A protein surface that mixes aromatic rings, small nonpolar side chains and charged groups poses a problem of fit: a binder has to cover the greasy parts without stranding polar atoms away from water. Here that surface is formed by loops and strands of a cyclophilin-like domain-containing protein, and the binder is a nanobody. All structures and binding effects below are computed, not measured.

Target sequence: METLNPPKLRISMGAQVLTATLYDNAAARDFAALLPLTLSLQDYAGTEKISDLPARLSTQGAPTGHTPAAGDLAYYAPWGNLALFYRPFRHSAGLVVLGKLEGDVEVFRAAGPVMVKLELLP

Starting nanobody: EVQLVESGGRLVRTGGSLRLSCAASGLTSSDYYMSWFRQAPGKEREVVADIKWDSGKIWHADFVKGRFTISRDNAKNTVYLQMNSLKPEDTAVYYCARGNRGSPTGYDHWGQGTQVTVSS

In silico complex, binder last:
């Protein structure tokens, strides 16, 4: 059995910085391989910020869906977008959780697009 | 008013083929997604395939890759799901849904569903 140190990433939004820990699944590994990324996150549903990703992620082995909680970092496979939840949302078929945000996710609640840089931490 | 009507579901044998249709009416733009979902009794609903209407870009879930193909006919505002090499596991009610990133719910319209039954 492989010893796992889950990858961590830094999310920078202007002067504000949060971190996230990625889970050990195929989608999260594919996501990590795309980093670093600069994304323009847009409002969606009053519960999350979203952006397209430059490549689709593998969902091999993923559950059929997920019920998001505040702080979830997720991928919506049908549309190929990253989703960053700052509030709960209903169960969504095709939603795959990538990891969990650490810190005050309420910073993402502000209306309007936000530019973020995502990068792996050593 | 957007309405989605699925058709084409029926009983087929394992290994058979079937084409589902989703006729859409009341569409006023092209900046949306059309998706096929399915739900078997006692199971969670799962997304099967998706097409972005304006670009024609498609996606298929891994469990149907190589067997199912989503397509569209813009002139008829109709989305299709061609299902080949059907298995008993494909037995479900299949739903057509419209996805809209501007909508608070994501999928703002759903059809009533069409039953597909695959016998051994």
């Amino acid at each position: 059995m492989e010893t796992l140190n889950p990858p961590k990433l830094r999310i920078s939004m202007g002067a504000q910085v949060l971190t996230a820990t990625l889970y050990d699944n195929a989608a999260a590994r594919d996501f990590a391989a795309l980093l670093p990324l600069t994304l323009s996150l847009q409002d969606y549903a009053g519960t999350e910020k979203i952006s397209d990703l430059p490549a689709r992620l593998s969902t091999q082995g993923a559950p059929t869906g997920h019920t998001p909680a505040a702080g979830d970092l997720a991928y919506y496979a049908p549309w190929g977008n990253l989703a960053l939840f700052y509030r709960p949302f209903r169960h969504s078929a095709g939603l795959v959780v990538l990891g969990k945000l650490e810190g005050d996710v309420e910073v993402f609640r502000a209306a309007g697009p936000v530019m973020v840089k995502l990068e792996l931490l050593p | 008013e957007v309405q989605l009507v699925e058709s084409g579901g029926r009983l087929v044998r394992t290994g058979g083929s079937l084409r589902l249709s989703c006729a859409a009416s009341g569409l006023t733009s092209s900046d949306y997604y059309m998706s096929w979902f399915r739900q078997a009794p006692g199971k969670e609903r799962e997304v099967v395939a998706d097409i972005k209407w304006d670009s024609g870009k498609i996606w298929h879930a891994d469990f149907v890759k190589g067997r199912f193909t989503i397509s569209r006919d813009n002139a008829k505002n109709t989305v299709y799901l061609q299902m080949n090499s059907l298995k008993p596991e494909d037995t479900a009610v299949y739903y057509c849904a419209r996805g809209n990133r501007g909508s608070p719910t994501g999928y703002d319209h759903w059809g009533q569903g069409t039953q597909v039954t695959v016998s051994s």

Residues are numbered sequentially along each chain, not by an antibody scheme. The starting nanobody is the current lead until a candidate improves on it.

The first candidate is I58A, in CDR2, where the binder's Ile58 only grazes target Arg56. The prediction for I58A is that binding is sharply down, and the change is dropped. The model cannot place this nanobody reliably. So slight a contact does not explain the loss; isoleucine may instead support the binder's local structure.

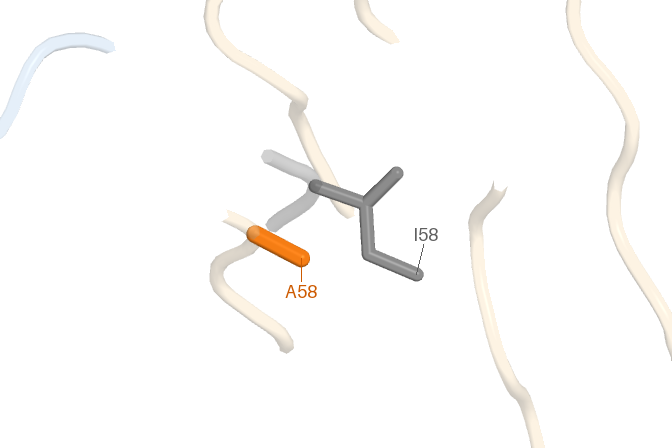
Close-up of I58A, with the old side chain gray and the new one orange; target residues, blue in other close-ups, are too distant to be drawn. In every panel, a dashed line is a polar contact in that particular model; the text goes by what most predictions agree on, which may be fewer bonds.

Next comes D50L/R101L. Binder Asp50, in CDR2, rests against target Pro78. Binder Arg101, in CDR3, forms a salt bridge with target Asp52 and lies against target Trp79, hydrogen bonding to its backbone. On this prediction, the pair would make binding much weaker, so the current lead stands. No dependable complex emerges, and with two charges removed together, this candidate alone cannot say which change is responsible.

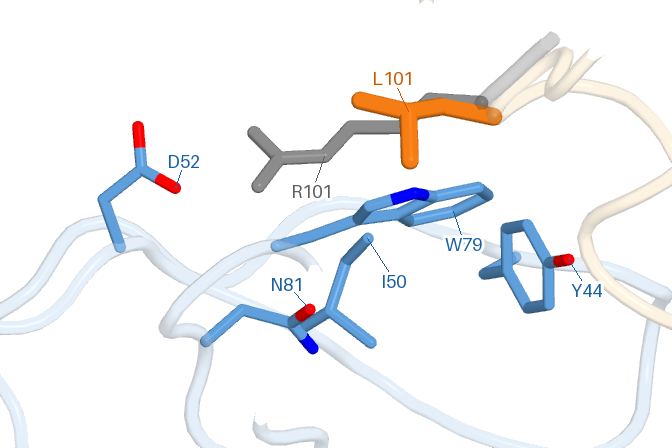
R101L laid onto the earlier design's pose, with target Tyr44, Ile50, Asp52, Trp79 and Asn81.

Y33V/Y107F changes two binder tyrosines. Tyr33, in CDR1, leans on target Trp79, while Tyr107, in CDR3, both packs and hydrogen bonds with target Tyr76 and Trp79. Following these changes, the nanobody is predicted to bind far more weakly, and neither is kept. Its position becomes uncertain. Losing one ring, the other's hydroxyl, or both may loosen the hold on Trp79.

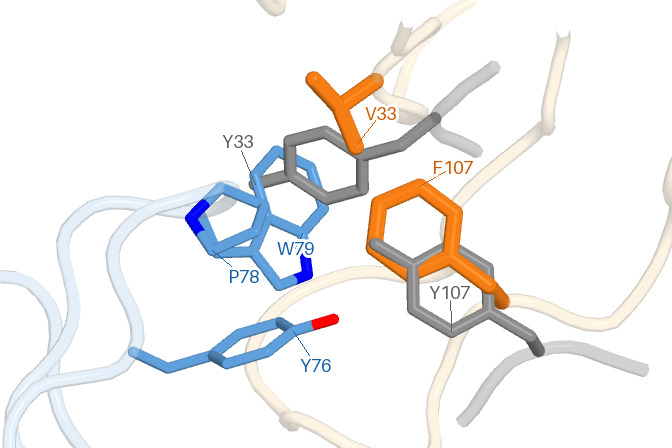
Y33V/Y107F beside target Tyr76, Pro78 and Trp79.

D50V/W59F alters CDR2, where binder Asp50 meets target Pro78 and binder Trp59 spans target Arg56, Ala77 and Pro78. The computed call is that binding is far down, leaving the current lead in place. There is no trustworthy new interface to inspect. The missing carboxylate and the smaller ring are both plausible causes.

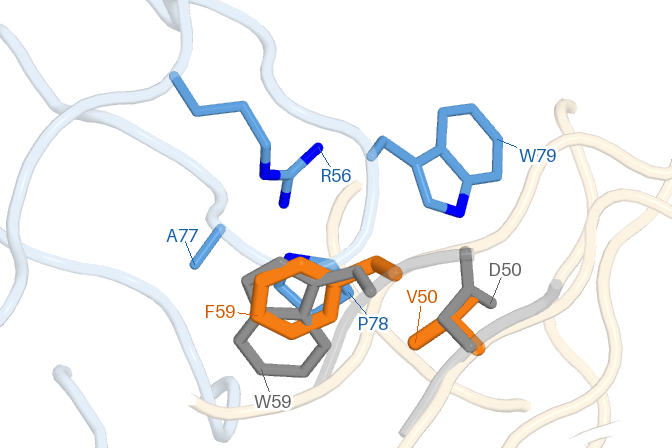
D50V/W59F with target Arg56, Ala77, Pro78 and Trp79.

R101L now appears alone, replacing the binder arginine that engages target Asp52 and Trp79. On this prediction, R101L would make binding stronger, and it becomes the current lead. Leucine itself makes no lasting target contact, but binder Val47 now reaches target Ala93, and binder Asp50 gains a hydrogen bond to target Trp79. The benefit may therefore come from the interface settling differently. This also points to D50L as the likely liability in D50L/R101L.

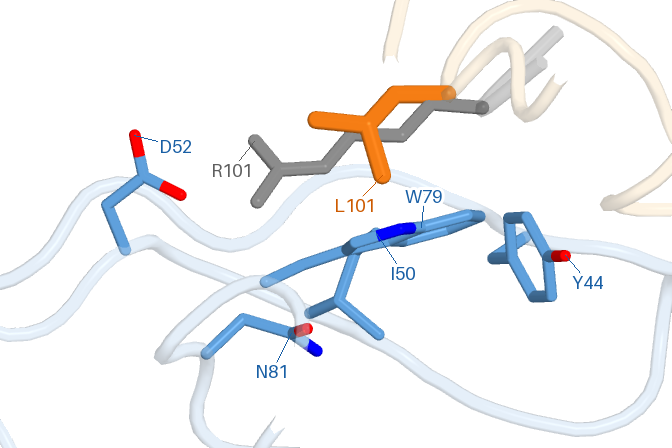
R101L near target Tyr44, Ile50, Asp52, Trp79 and Asn81.

D50K reverses the charge of binder Asp50, which now touches target Pro78 and hydrogen bonds to target Trp79. With this change, the nanobody is expected to bind much more weakly, so aspartate stays. No convincing bound arrangement is found. A long, positive side chain probably fits poorly where a short, acidic one sits.

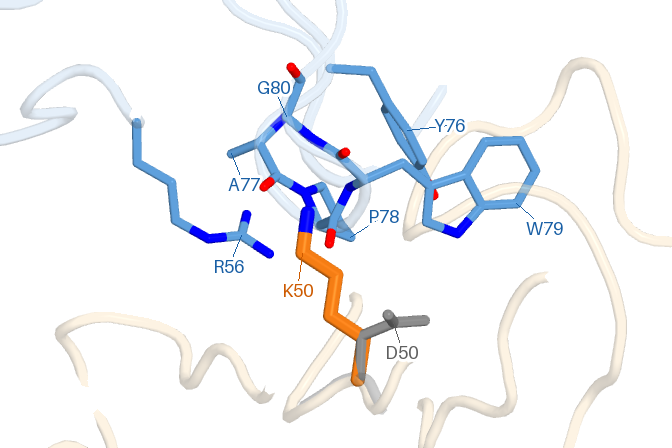
D50K laid onto the earlier design's pose, with target Arg56, Tyr76, Ala77, Pro78, Trp79 and Gly80.

G99Y puts a ring at binder Gly99, a CDR3 residue in marginal contact with target Trp79. The call for G99Y is that predicted binding is steeply down, and glycine is retained. The model loses track of where the binder belongs. There may be no room for tyrosine, or the loop may need a backbone shape that glycine allows.

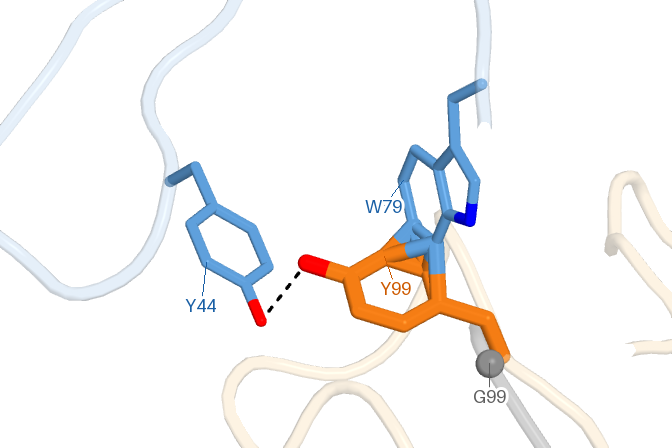
G99Y alongside target Tyr44 and Trp79.

W59S exchanges the binder's CDR2 indole, which lies across target Arg56, Ala77 and Pro78, for a small polar side chain. As modelled, W59S would make binding far weaker, and it is set aside. The complex is left poorly defined. Serine presumably cannot supply the broad face that tryptophan offers to the proline ring and its neighbours.

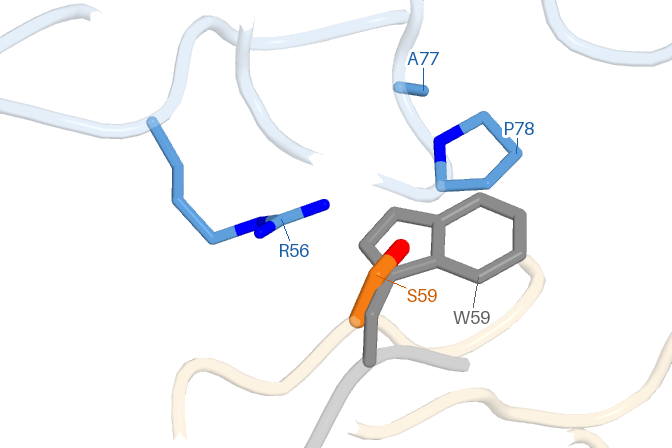
W59S with target Arg56, Ala77 and Pro78.

W59K replaces the same binder tryptophan, over the same target patch, with a long, flexible side chain. Following W59K, the nanobody is predicted to bind much more weakly, and the current lead is unchanged. Again no reliable placement results. Length seems no substitute for a flat ring, and a positive charge near target Arg56 may add to the cost.

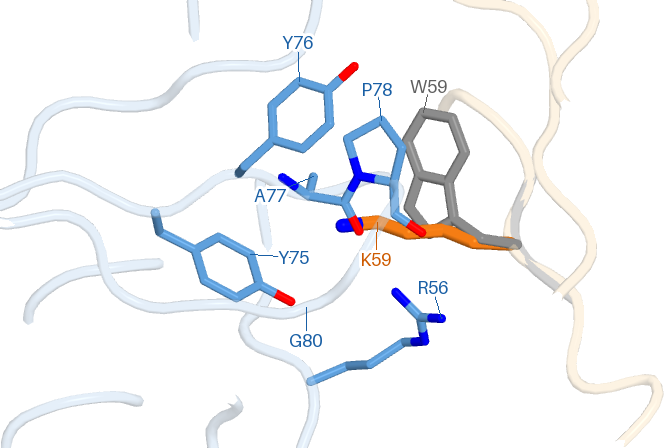
W59K laid onto the earlier design's pose, with target Arg56, Tyr75, Tyr76, Ala77, Pro78 and Gly80.

L101G removes the side chain of binder Leu101, which has no persistent target partner. Here the computed call is that binding is down, so leucine stays. Glycine only brushes target Tyr44 and Trp79. Binder Gly102 and Ser103 gain hydrogen bonds to target Asn81 and Glu48, respectively, and binder Pro104 meets target Ser92. However, binder Glu44 and Tyr107 lose their hydrogen bonds to target His91 and Trp79, and binder Trp59 leaves target Arg56. A more flexible CDR3 may be trading established contacts for less useful ones.

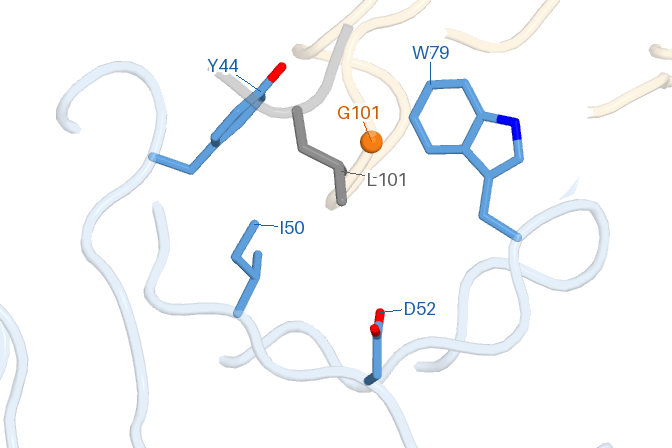
L101G near target Tyr44, Ile50, Asp52 and Trp79.

Y107N substitutes a small amide for the binder's CDR3 tyrosine, which packs and hydrogen bonds with target Tyr76 and Trp79. On this prediction, Y107N would make binding much weaker, and it is not adopted. The bound geometry is unresolved. Asparagine can hydrogen bond, but probably lacks the reach and surface to engage these rings.

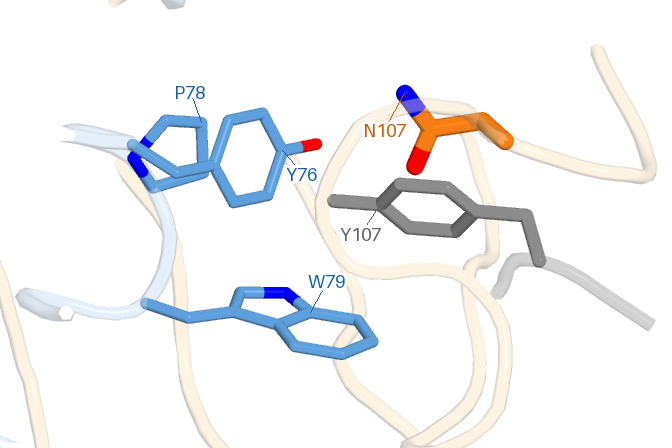
Y107N beside target Tyr76, Pro78 and Trp79.

G106Y adds a ring at binder Gly106, in CDR3, whose backbone hydrogen bonds to target Tyr44. Following G106Y, the nanobody is predicted to bind more strongly, and the current lead now carries R101L/G106Y. The backbone bond survives, while the tyrosine nestles against target Tyr44, Tyr76, Trp79, Phe89 and Ser92 and hydrogen bonds to target Glu48. Binder Thr105 also settles against target Arg90. Two hydrogen bonds disappear, from binder Asp50 to target Trp79 and from binder Tyr107 to target Tyr76. Filling an aromatic recess while satisfying a polar group likely outweighs those losses.

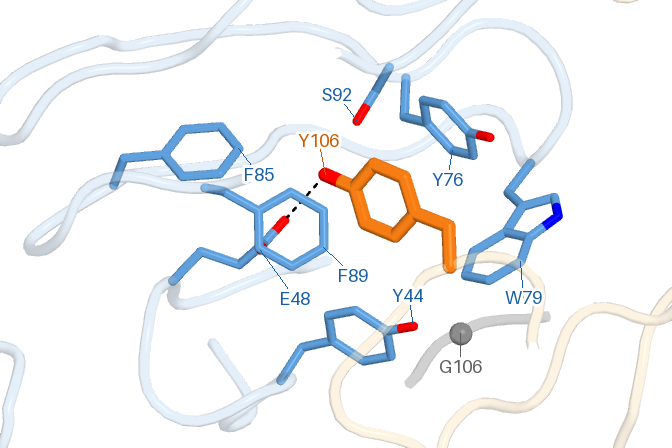
G106Y among target Tyr44, Glu48, Tyr76, Trp79, Phe85, Phe89 and Ser92.

D50F places an aromatic side chain at binder Asp50, now in contact only with target Pro78. The call for D50F is that modelled binding is sharply down, and the change is discarded. No credible docked structure remains. Although rings often pair well with proline, every replacement tried here, alone or paired, fares badly, suggesting that aspartate's size or polarity matters beyond its visible contact.

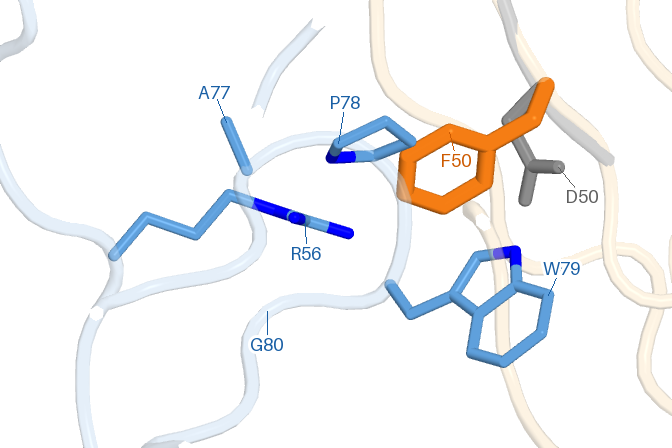
D50F laid onto the earlier design's pose, with target Arg56, Ala77, Pro78, Trp79 and Gly80.

Y33M swaps the binder's CDR1 ring, which rests on target Trp79, for a flexible nonpolar chain. By this calculation, Y33M would make binding far weaker, so tyrosine remains. The model finds no clear way to seat the binder. Hydrophobicity alone appears insufficient, consistent with the earlier candidate containing Y33V.

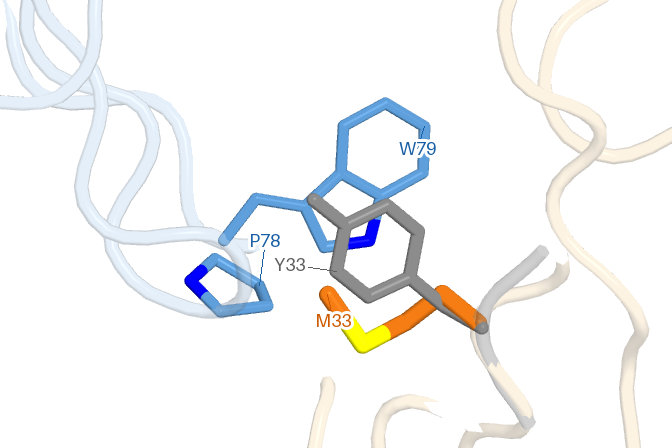
Y33M laid onto the earlier design's pose, with target Pro78 and Trp79.

L101R/P104S changes two CDR3 residues. In the current lead, binder Leu101 has come to rest on target Trp79, and binder Pro104 skims target Ala45 and Phe89. With both changes, the nanobody is expected to bind more strongly, and both are carried forward. Arg101 regains the salt bridge to target Asp52, lies along target Ile50, Trp79 and Asn81, and hydrogen bonds to Asn81. Ser104 sits against target Ala45, while binder Thr105 loses its packing with target Arg90. Since leucine beats arginine in the starting design, arginine's value may depend on the surrounding loop. Serine could also supply the gain, as the two changes are not separated.

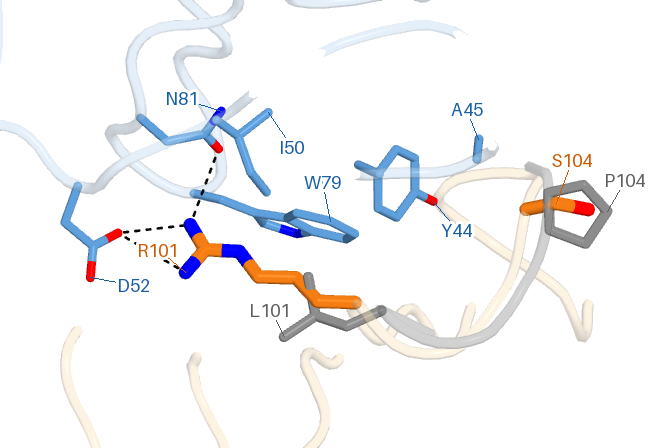
L101R/P104S with target Tyr44, Ala45, Ile50, Asp52, Trp79 and Asn81.

R101T shortens the binder arginine that now engages target Ile50, Asp52, Trp79 and Asn81. The prediction for R101T is that binding is down, and arginine is kept. Threonine retains only the contact with Trp79, probably because it lacks the length and charge to engage the other partners.

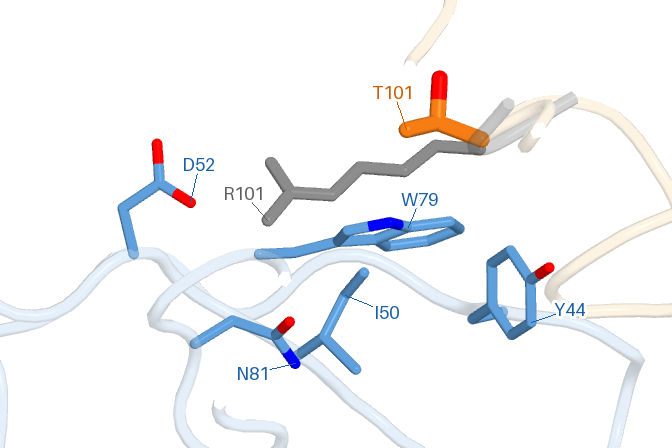
R101T near target Tyr44, Ile50, Asp52, Trp79 and Asn81.

The best design overall is the starting nanobody with P104S/G106Y, position 101 having returned to arginine. It is predicted to bind far better than the start, with a confidently modelled interface.

Final sequence: EVQLVESGGRLVRTGGSLRLSCAASGLTSSDYYMSWFRQAPGKEREVVADIKWDSGKIWHADFVKGRFTISRDNAKNTVYLQMNSLKPEDTAVYYCARGNRGSSTYYDHWGQGTQVTVSS

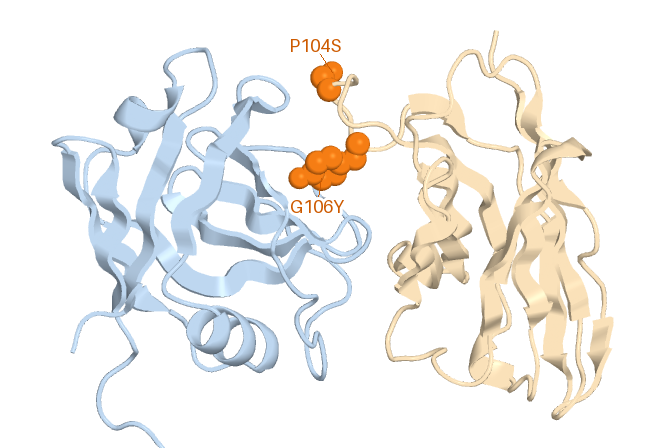
The whole final complex, with the target pale blue, the binder pale orange and the side chains changed by P104S/G106Y as orange spheres.

The predictions favor a binder that surrounds target Trp79 with aromatic side chains: tyrosines at binder positions 33, 106 and 107, with Tyr106 also reaching the neighbouring target rings and Glu48. Beside target Pro78, they favor the binder's broad Trp59 and short, acidic Asp50. In the final CDR3, arginine at 101 suits target Asp52 and Asn81, accompanied by serine at 104, whose separate contribution is unknown. Framework contacts, untested here, complete the interface: binder Phe37 and Val47 meet target Ala93, binder Glu44 and Glu46 meet target Thr64, and binder Asp62 hydrogen bonds to target Thr59 and Gln60.

On the binder, the predictions argue against removing the interface rings, replacing Asp50, trimming Ile58 to alanine, or shrinking position 101 to glycine or threonine. Added bulk has to suit its location: replacing glycine with tyrosine is favored at 106 and strongly disfavored at 99.